The starting design was a 91-residue minibinder that lay against its target with its first helix and its first strand side by side. The target was the acyl-coenzyme A thioesterase THEM4 from Bacillota, possibly just one domain of it.

Target sequence: MKELPAAKKCFVCGDGNPSGLQVRFYHDGNEAKAVFIPDSRWEGYPGVVHGGILASLLDEVMYKAVFASEGNVVTARMSVRFRNPARVGSLLHLVGRVGEKKGRFVTAKGEIRDSENRPIATAEGVFCLLSPEQEEQFGAADLFGERSSTR

Starting binder: SKDFKDLEKLARKLIRAAEKIIKKEGLEIKEFIAAFLYFKDNDDLIIAPRFELKDGSEVKVEFVKKAKSEEYEARLTVNGKERGRYKVKID

In silico complex, binder last:
């Protein structure tokens, strides 16, 4: 698997954000993937991962899938379905798949499952390709830094 | 598939092994923070439990899973500074 680039301060994947989730994302040539063991910092109800944390993970894995094939994008729309509670301390695995492209818009689907392969949450997203002007405006060309494999 | 169950079990075992290493070094754990999982370019797996100590320090134990071995190399760091290295066998 090849590790996907990450913005240093990203709340989900940034290795320079001590307040973030610091999840690493990979691509296997077909799909974007991640594994994550949530800790108590991310709970809503005691022992249960907050739905907003699951939504941010889904957004990121879908983003990574689209980025791998199309380059820099931003989220235009996302819908999330919460299937089962995610438990703090239980391993979650994430998959993101690119759908179809229509002009500047690219669809994607994301899913989170537990170690028993039970569905935790699913999402559908629409992403918008950045223009060269937007890439420059957002500093997207300088967005990704070198990432240590031991972090 | 079944490999995520095995990965979860391995992570739990390595968290417990990290606790033993930290205790052996005379450090007192306040709480477990997180376990990070990531793959190296050669597909080696790294599992890195993190803890808060009672004195407020952060400790990390990085385990490198060597290919086809039940033996792990573990590196203990306290507030980002290496304190020791260990070989650990996981049953």
């Amino acid at each position: 698997m090849k590790e996907l680039p990450a913005a240093k301060k990203c709340f989900v994947c940034g290795d320079g954000n001590p307040s973030g989730l610091q999840v690493r994302f990979y691509h296997d040539g077909n799909e974007a993937k991640a594994v994550f063991i949530p800790d108590s910092r991310w709970e809503g109800y005691p022992g249960v991962v907050h739905g907003g944390i699951l939504a941010s993970l889904l957004d990121e894995v879908m983003y990574k899938a689209v980025f791998a094939s199309e380059g820099n994008v931003v989220t235009a729309r996302m819908s999330v379905r919460f299937r089962n509670p995610a438990r703090v301390g239980s391993l979650l695995h994430l998959v993101g798949r690119v759908g179809e492209k229509k002009g500047r818009f690219v669809t994607a689907k994301g899913e989170i499952r537990d170690s028993e392969n039970r569905p935790i949450a699913t999402a559908e997203g629409v992403f918008c390709l950045l223009s060269p002007e937007q890439e420059e405006q957002f500093g997207a060309a300088d967005l990704f830094g070198e990432r240590s494999s031991t972090r | 598939s079944k490999d995520f169950k095995d990965l979860e079990k391995l992570a739990r075992k390595l968290i417990r092994a990290a606790e033993k290493i930290i205790k052996k070094e005379g450090l007192e754990i306040k709480e477990f923070i997180a376990a990070f999982l990531y793959f190296k370019d050669n597909d080696d797996l790294i599992i890195a439990p993190r803890f808060e100590l009672k004195d407020g320090s952060e400790v990390k134990v990085e385990f490198v899973k060597k290919a086809k071995s039940e033996e792990y190399e573990a590196r203990l760091t306290v507030n980002g500074k290496e304190r020791g290295r260990y070989k650990v066998k996981i049953d």

On the binder's helix, F4 and L7 gathered around target L91, while E8 and R12 made hydrogen bonds to the target's backbone. On the strand, L37 rested against target V35 and I37, and Y38 and F39 reached target R24 and Y26. All structures and binding effects here were computed, and it would take experiments to confirm them. Every replacement was made in the binder, and each mutant was compared with the parent sequence, meaning the best design up to that point.

The first mutant, A34->F, enlarged a strand alanine that touched target D39. It was a far poorer predicted binder, and no reliable pose emerged. A bulky, nonpolar ring probably had too little room beside that charged loop residue.

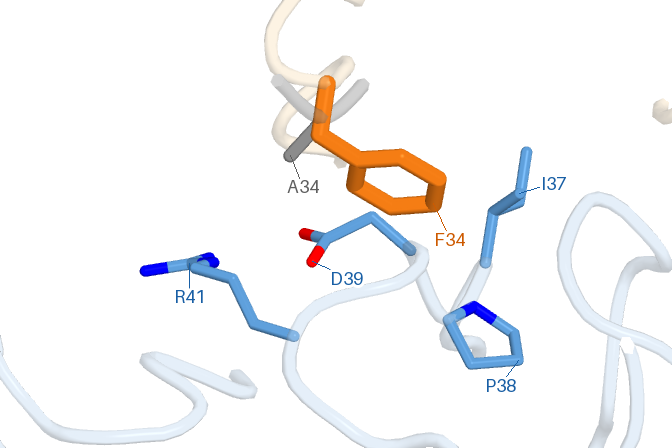
A34->F near target I37, P38, D39 and R41, with the old side chain in gray, the new one in orange and target residues in blue. Each close-up shows one of several predicted models, with close polar atoms joined by dashes; some don't hold up in repeat predictions, and the text doesn't count them.

F4->T replaced the helix phenylalanine lying against target V35, L91 and H93. This too gave a much poorer predicted binder, without a dependable pose. Threonine is likely too small and polar to cover that largely hydrophobic patch, and it is less at home in a helix.

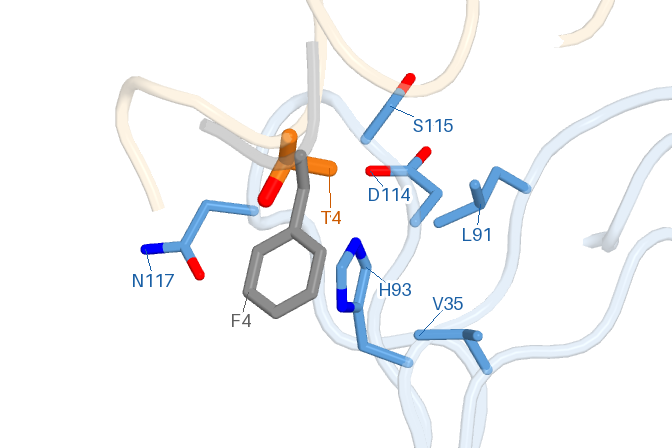
F4->T beside target V35, L91 and H93.

A11->G removed a helix methyl group that only grazed target I37. The mutant was a better predicted binder and became the parent sequence. Glycine still hardly reached I37, but the pose shifted. Binder E31 formed a salt bridge with target R41, F32 met target D39, and I33 made a backbone hydrogen bond with that same aspartate. Binder F4, A34 and F39 lost contact with target V35, D39 and Y26, respectively. Removing the methyl may have let the strand settle more closely along the target.

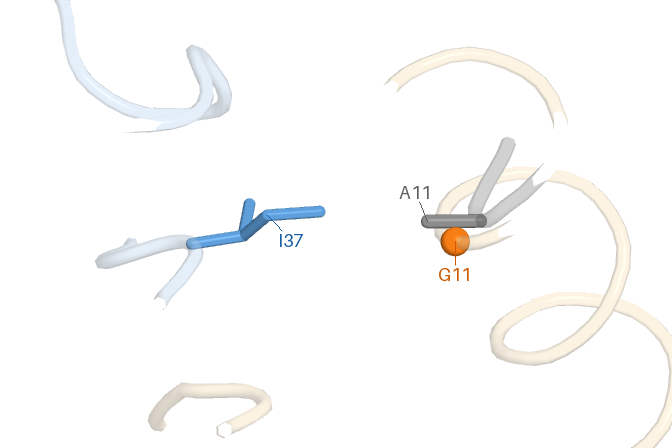
A11->G next to target I37.

K5->M altered a helix lysine in contact with target E116. The result was a far poorer predicted binder that could not be placed with confidence. Methionine keeps much of lysine's length but lacks its charge, so attraction to the glutamate may have mattered.

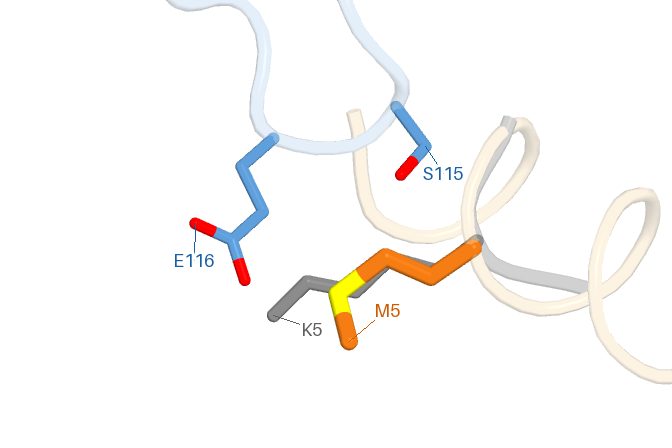
K5->M with target S115 and E116.

In the third strand, E58->Q neutralized a glutamate that hydrogen-bonded to target Q22. This made a poorer predicted binder. The glutamine leaned on target P18 instead, and binder K60 also lost its hydrogen bond to Q22, so the cost plausibly came from giving up both links.

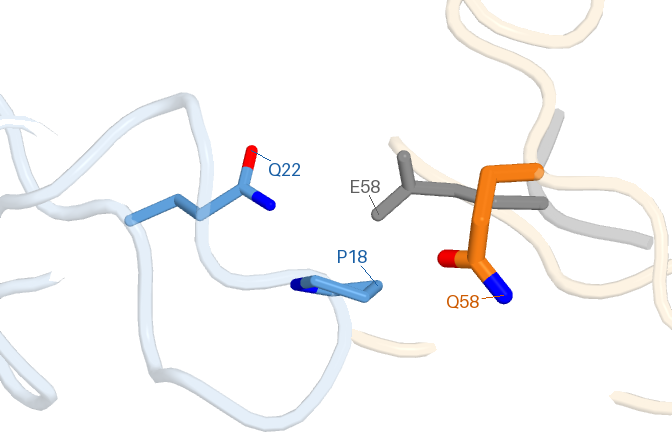
E58->Q near target P18 and Q22.

Y38->W + E58->Q combined that replacement with one at the first-strand tyrosine, which touched and hydrogen-bonded to target R24 and Y26. The pair produced a better predicted binder, and both replacements were carried forward. W38 lay against target E3 and Y26, while Q58 again traded Q22 for P18. Since Q58 alone had been unfavorable, the gain pointed to tryptophan, whose broader ring may span this surface better. W38 was not tested without Q58.

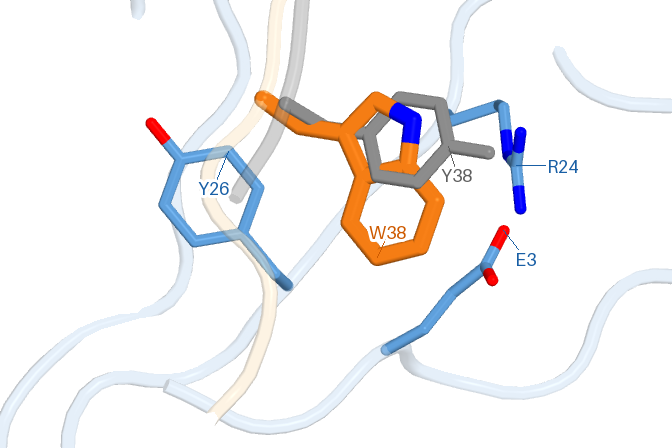
Y38->W among target E3, R24 and Y26.

L7->F put an aromatic ring in place of the helix leucine touching target L91. It yielded a much poorer predicted binder with no trustworthy pose. Both side chains are hydrophobic, which suggests a problem of shape, with the rigid ring unable to fit where leucine had.

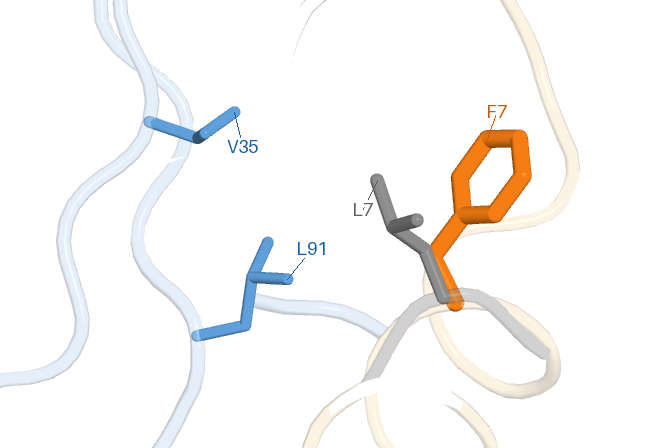
L7->F beside target V35 and L91.

L37->A shortened a strand leucine that contacted target V35, F36 and I37 and shared a backbone hydrogen bond with V35. The mutant was a far poorer predicted binder. Alanine merely brushed target Y26 and V35, the backbone bond disappeared, and binder R50 lost its hydrogen bond to target P18. The leucine's hydrophobic bulk probably helped hold the two strands together.

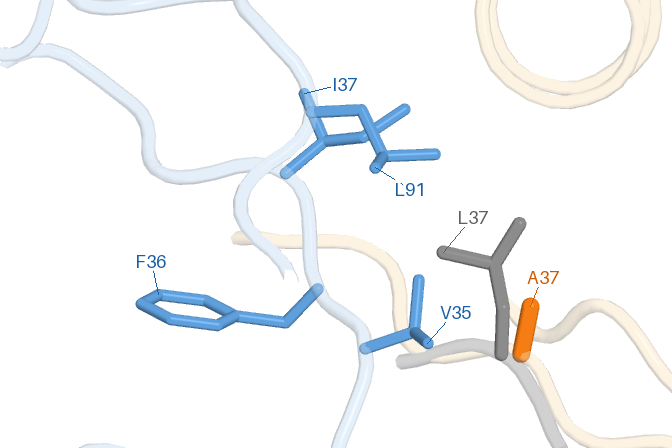
L37->A facing target V35, F36, I37 and L91.

S1->Y + W38->Y changed the N-terminal serine, which had no lasting target contact, and the tryptophan against target E3 and Y26. Together they made a much poorer predicted binder. Y1 found no steady partner, and Y38 returned to target R24 while keeping Y26 and losing E3. Binder K5 gained a backbone hydrogen bond with target S115, and R50 lost its bond to target P18. This fitted the earlier preference for tryptophan, although Y1 may have shared the blame.

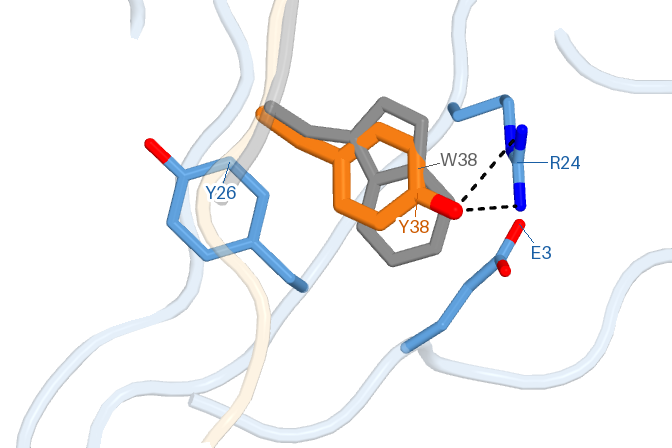
W38->Y with target E3, R24 and Y26.

R50->H replaced a second-strand arginine that hydrogen-bonded to the backbone of target P18, G20 and L21 and touched Q22, while sitting near the like charge of target R41. A far poorer predicted binder resulted. Histidine kept only the Q22 contact. It presumably lacked the reach and the multiple donors that let arginine engage a loop's carbonyl oxygens, and any relief from repulsion did not compensate.

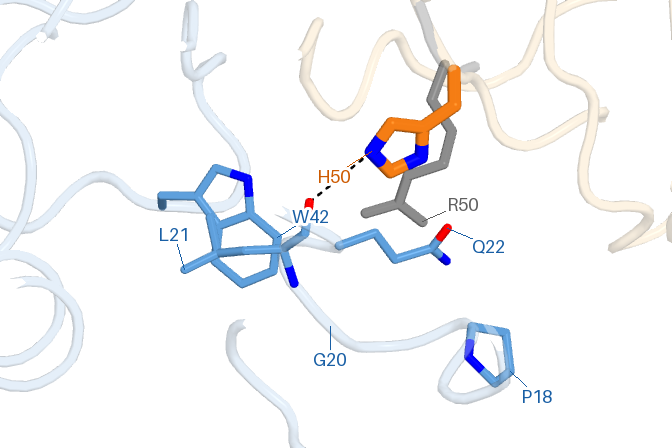
R50->H near target P18, G20, L21, Q22 and W42.

S1->L + L37->M again changed the free N-terminal serine, this time along with the leucine on target V35, F36 and I37. This was a poorer predicted binder. L1 made no steady contact. M37 kept the backbone bond and its contacts with V35 and I37, but exchanged target F36 for L91. Flexible methionine may fill the space less snugly than leucine, though the two replacements could not be separated.

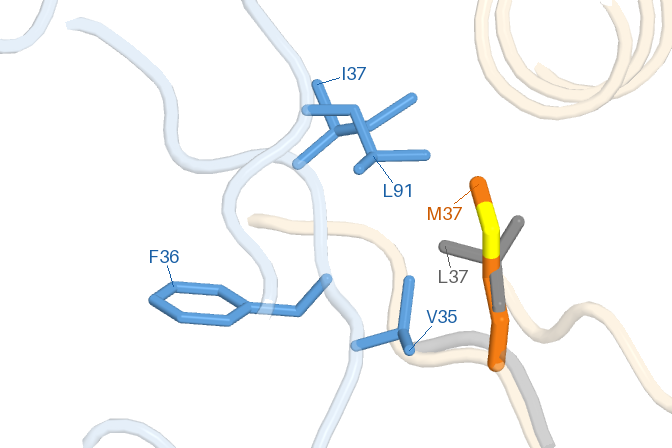
L37->M against target V35, F36, I37 and L91.

F36->W enlarged the binder's strand phenylalanine that rested on target R24. The mutant was about as good a predicted binder as the parent sequence, which was retained. Tryptophan lay on R24 too, while binder L37 lost touch with target I37. The extra ring area seemed to offer no net benefit.

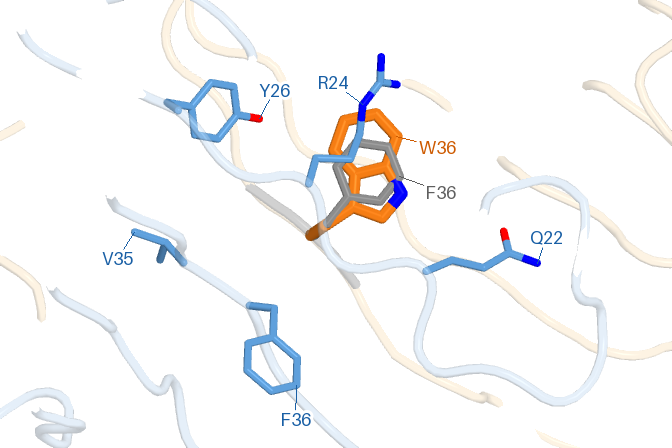
F36->W near target Q22, R24, Y26, V35 and F36.

F36->T swapped the same ring on target R24 for a small polar side chain. It was a far better predicted binder and became the parent sequence. T36 hydrogen-bonded to the backbone of R24. Binder A34 now touched target F36, W38 hydrogen-bonded to target E3, and F39 regained target Y26. In exchange, binder L37 left target F36, and binder E62 lost a salt bridge with R24. Threonine suits strands and offers a hydroxyl that neither aromatic residue had, and its smaller size may have let its neighbors draw closer.

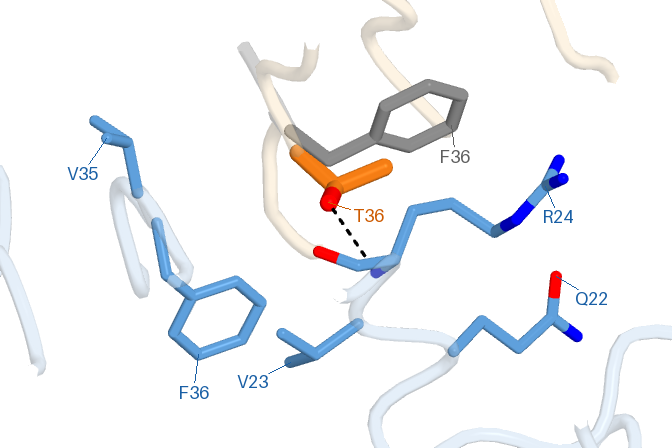
F36->T near target Q22, V23, R24, V35 and F36.

N42->Y changed a loop asparagine with no steady target contact, and gave a poorer predicted binder. The tyrosine reached target M1, and binder L37 recovered target F36. However, binder A34 lost target F36, T36 lost its bond to R24, and W38 no longer lay against E3. The new contact at the edge apparently came at the expense of more useful central ones.

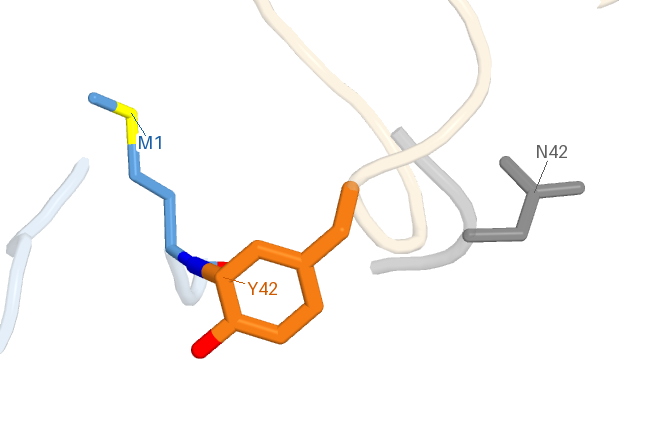
N42->Y beside target M1, with the old binder laid onto the new pose.

E8->D shortened the helix glutamate that touched target L91 and S115 and hydrogen-bonded to both. It was neither a better nor a poorer predicted binder, so E8 stayed. Aspartate still touched both residues but made neither hydrogen bond, while binder A35 gained contact with target I37. Either those bonds contributed little or the new contact offset their loss.

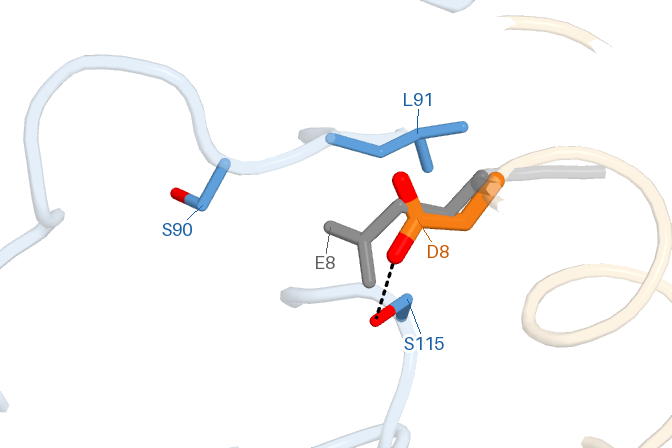
E8->D with target S90, L91 and S115.

Y72->W replaced a fourth-strand tyrosine that had no lasting contact with the target. The mutant was a comparable predicted binder and was not kept. Tryptophan also stayed clear of the interface. Binder R50 lost its bond to target P18, suggesting that this one bond was not decisive.

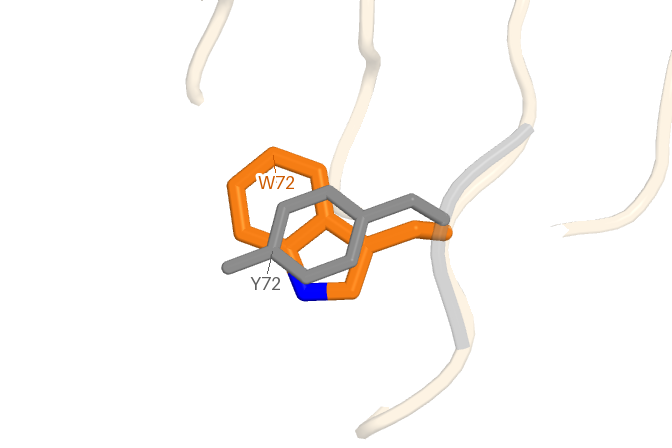
Y72->W, with no target residue close enough to be drawn.

E62->K reversed the charge of a third-strand glutamate that by then had no steady target partner. It was an equally good predicted binder, more or less, and the parent sequence stood. Lysine found no partner either, which probably explains why the charge mattered so little.

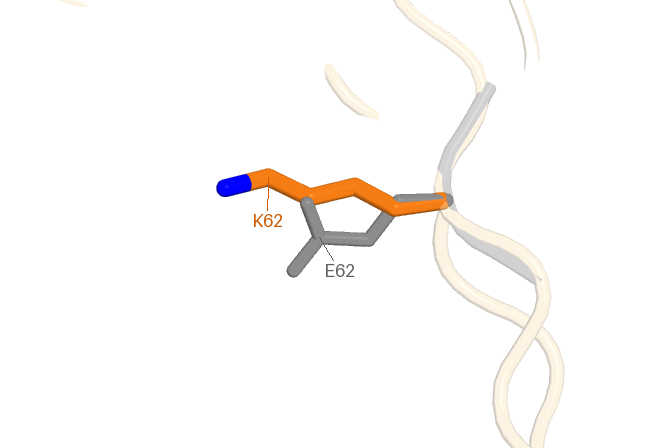
E62->K, with no target residue near enough to be shown.

The best design overall carried A11->G + F36->T + Y38->W + E58->Q. It was a far better predicted binder than the starting design, with a confidently modelled interface.

Final binder: SKDFKDLEKLGRKLIRAAEKIIKKEGLEIKEFIAATLWFKDNDDLIIAPRFELKDGSQVKVEFVKKAKSEEYEARLTVNGKERGRYKVKID

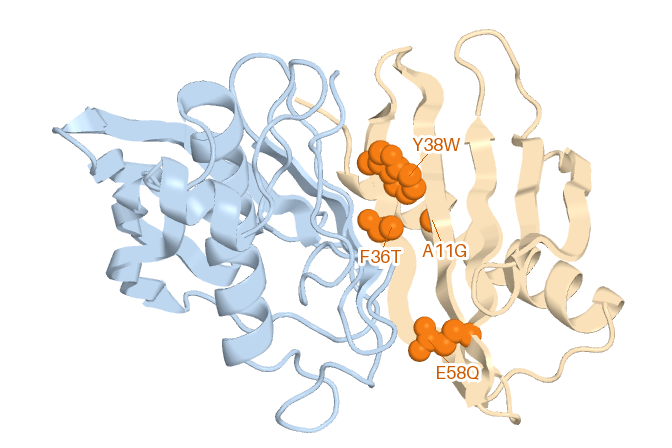
The whole final complex, with the target in pale blue, the binder in pale orange and side chains that differ from the start as orange spheres.

For this target, the predictions favor a binder strand running along target V35 to D39, held by backbone hydrogen bonds from binder I33, A35 and L37. That strand did best with a small residue at position 34, threonine at 36 to bond with the backbone of target R24, leucine at 37 against target V35 and I37, and tryptophan at 38 across target E3, R24 and Y26. On the helix, the predictions favor F4 and L7 around target L91, lysine at 5 beside target E116, and glycine at 11, with either acidic residue acceptable at 8. Binder R50 supplies the long hydrogen-bond donor that suits the target's P18 to L21 loop. Q58 was favored only in the company of W38, and positions 62 and 72 tolerated the replacements tried.

The predictions argue against adding rings at binder positions 7, 34 or 42, shrinking the hydrophobic anchors at 4 and 37, and giving up K5 or R50. They favor a close fit along the central strand over extra contacts at the edge of the interface.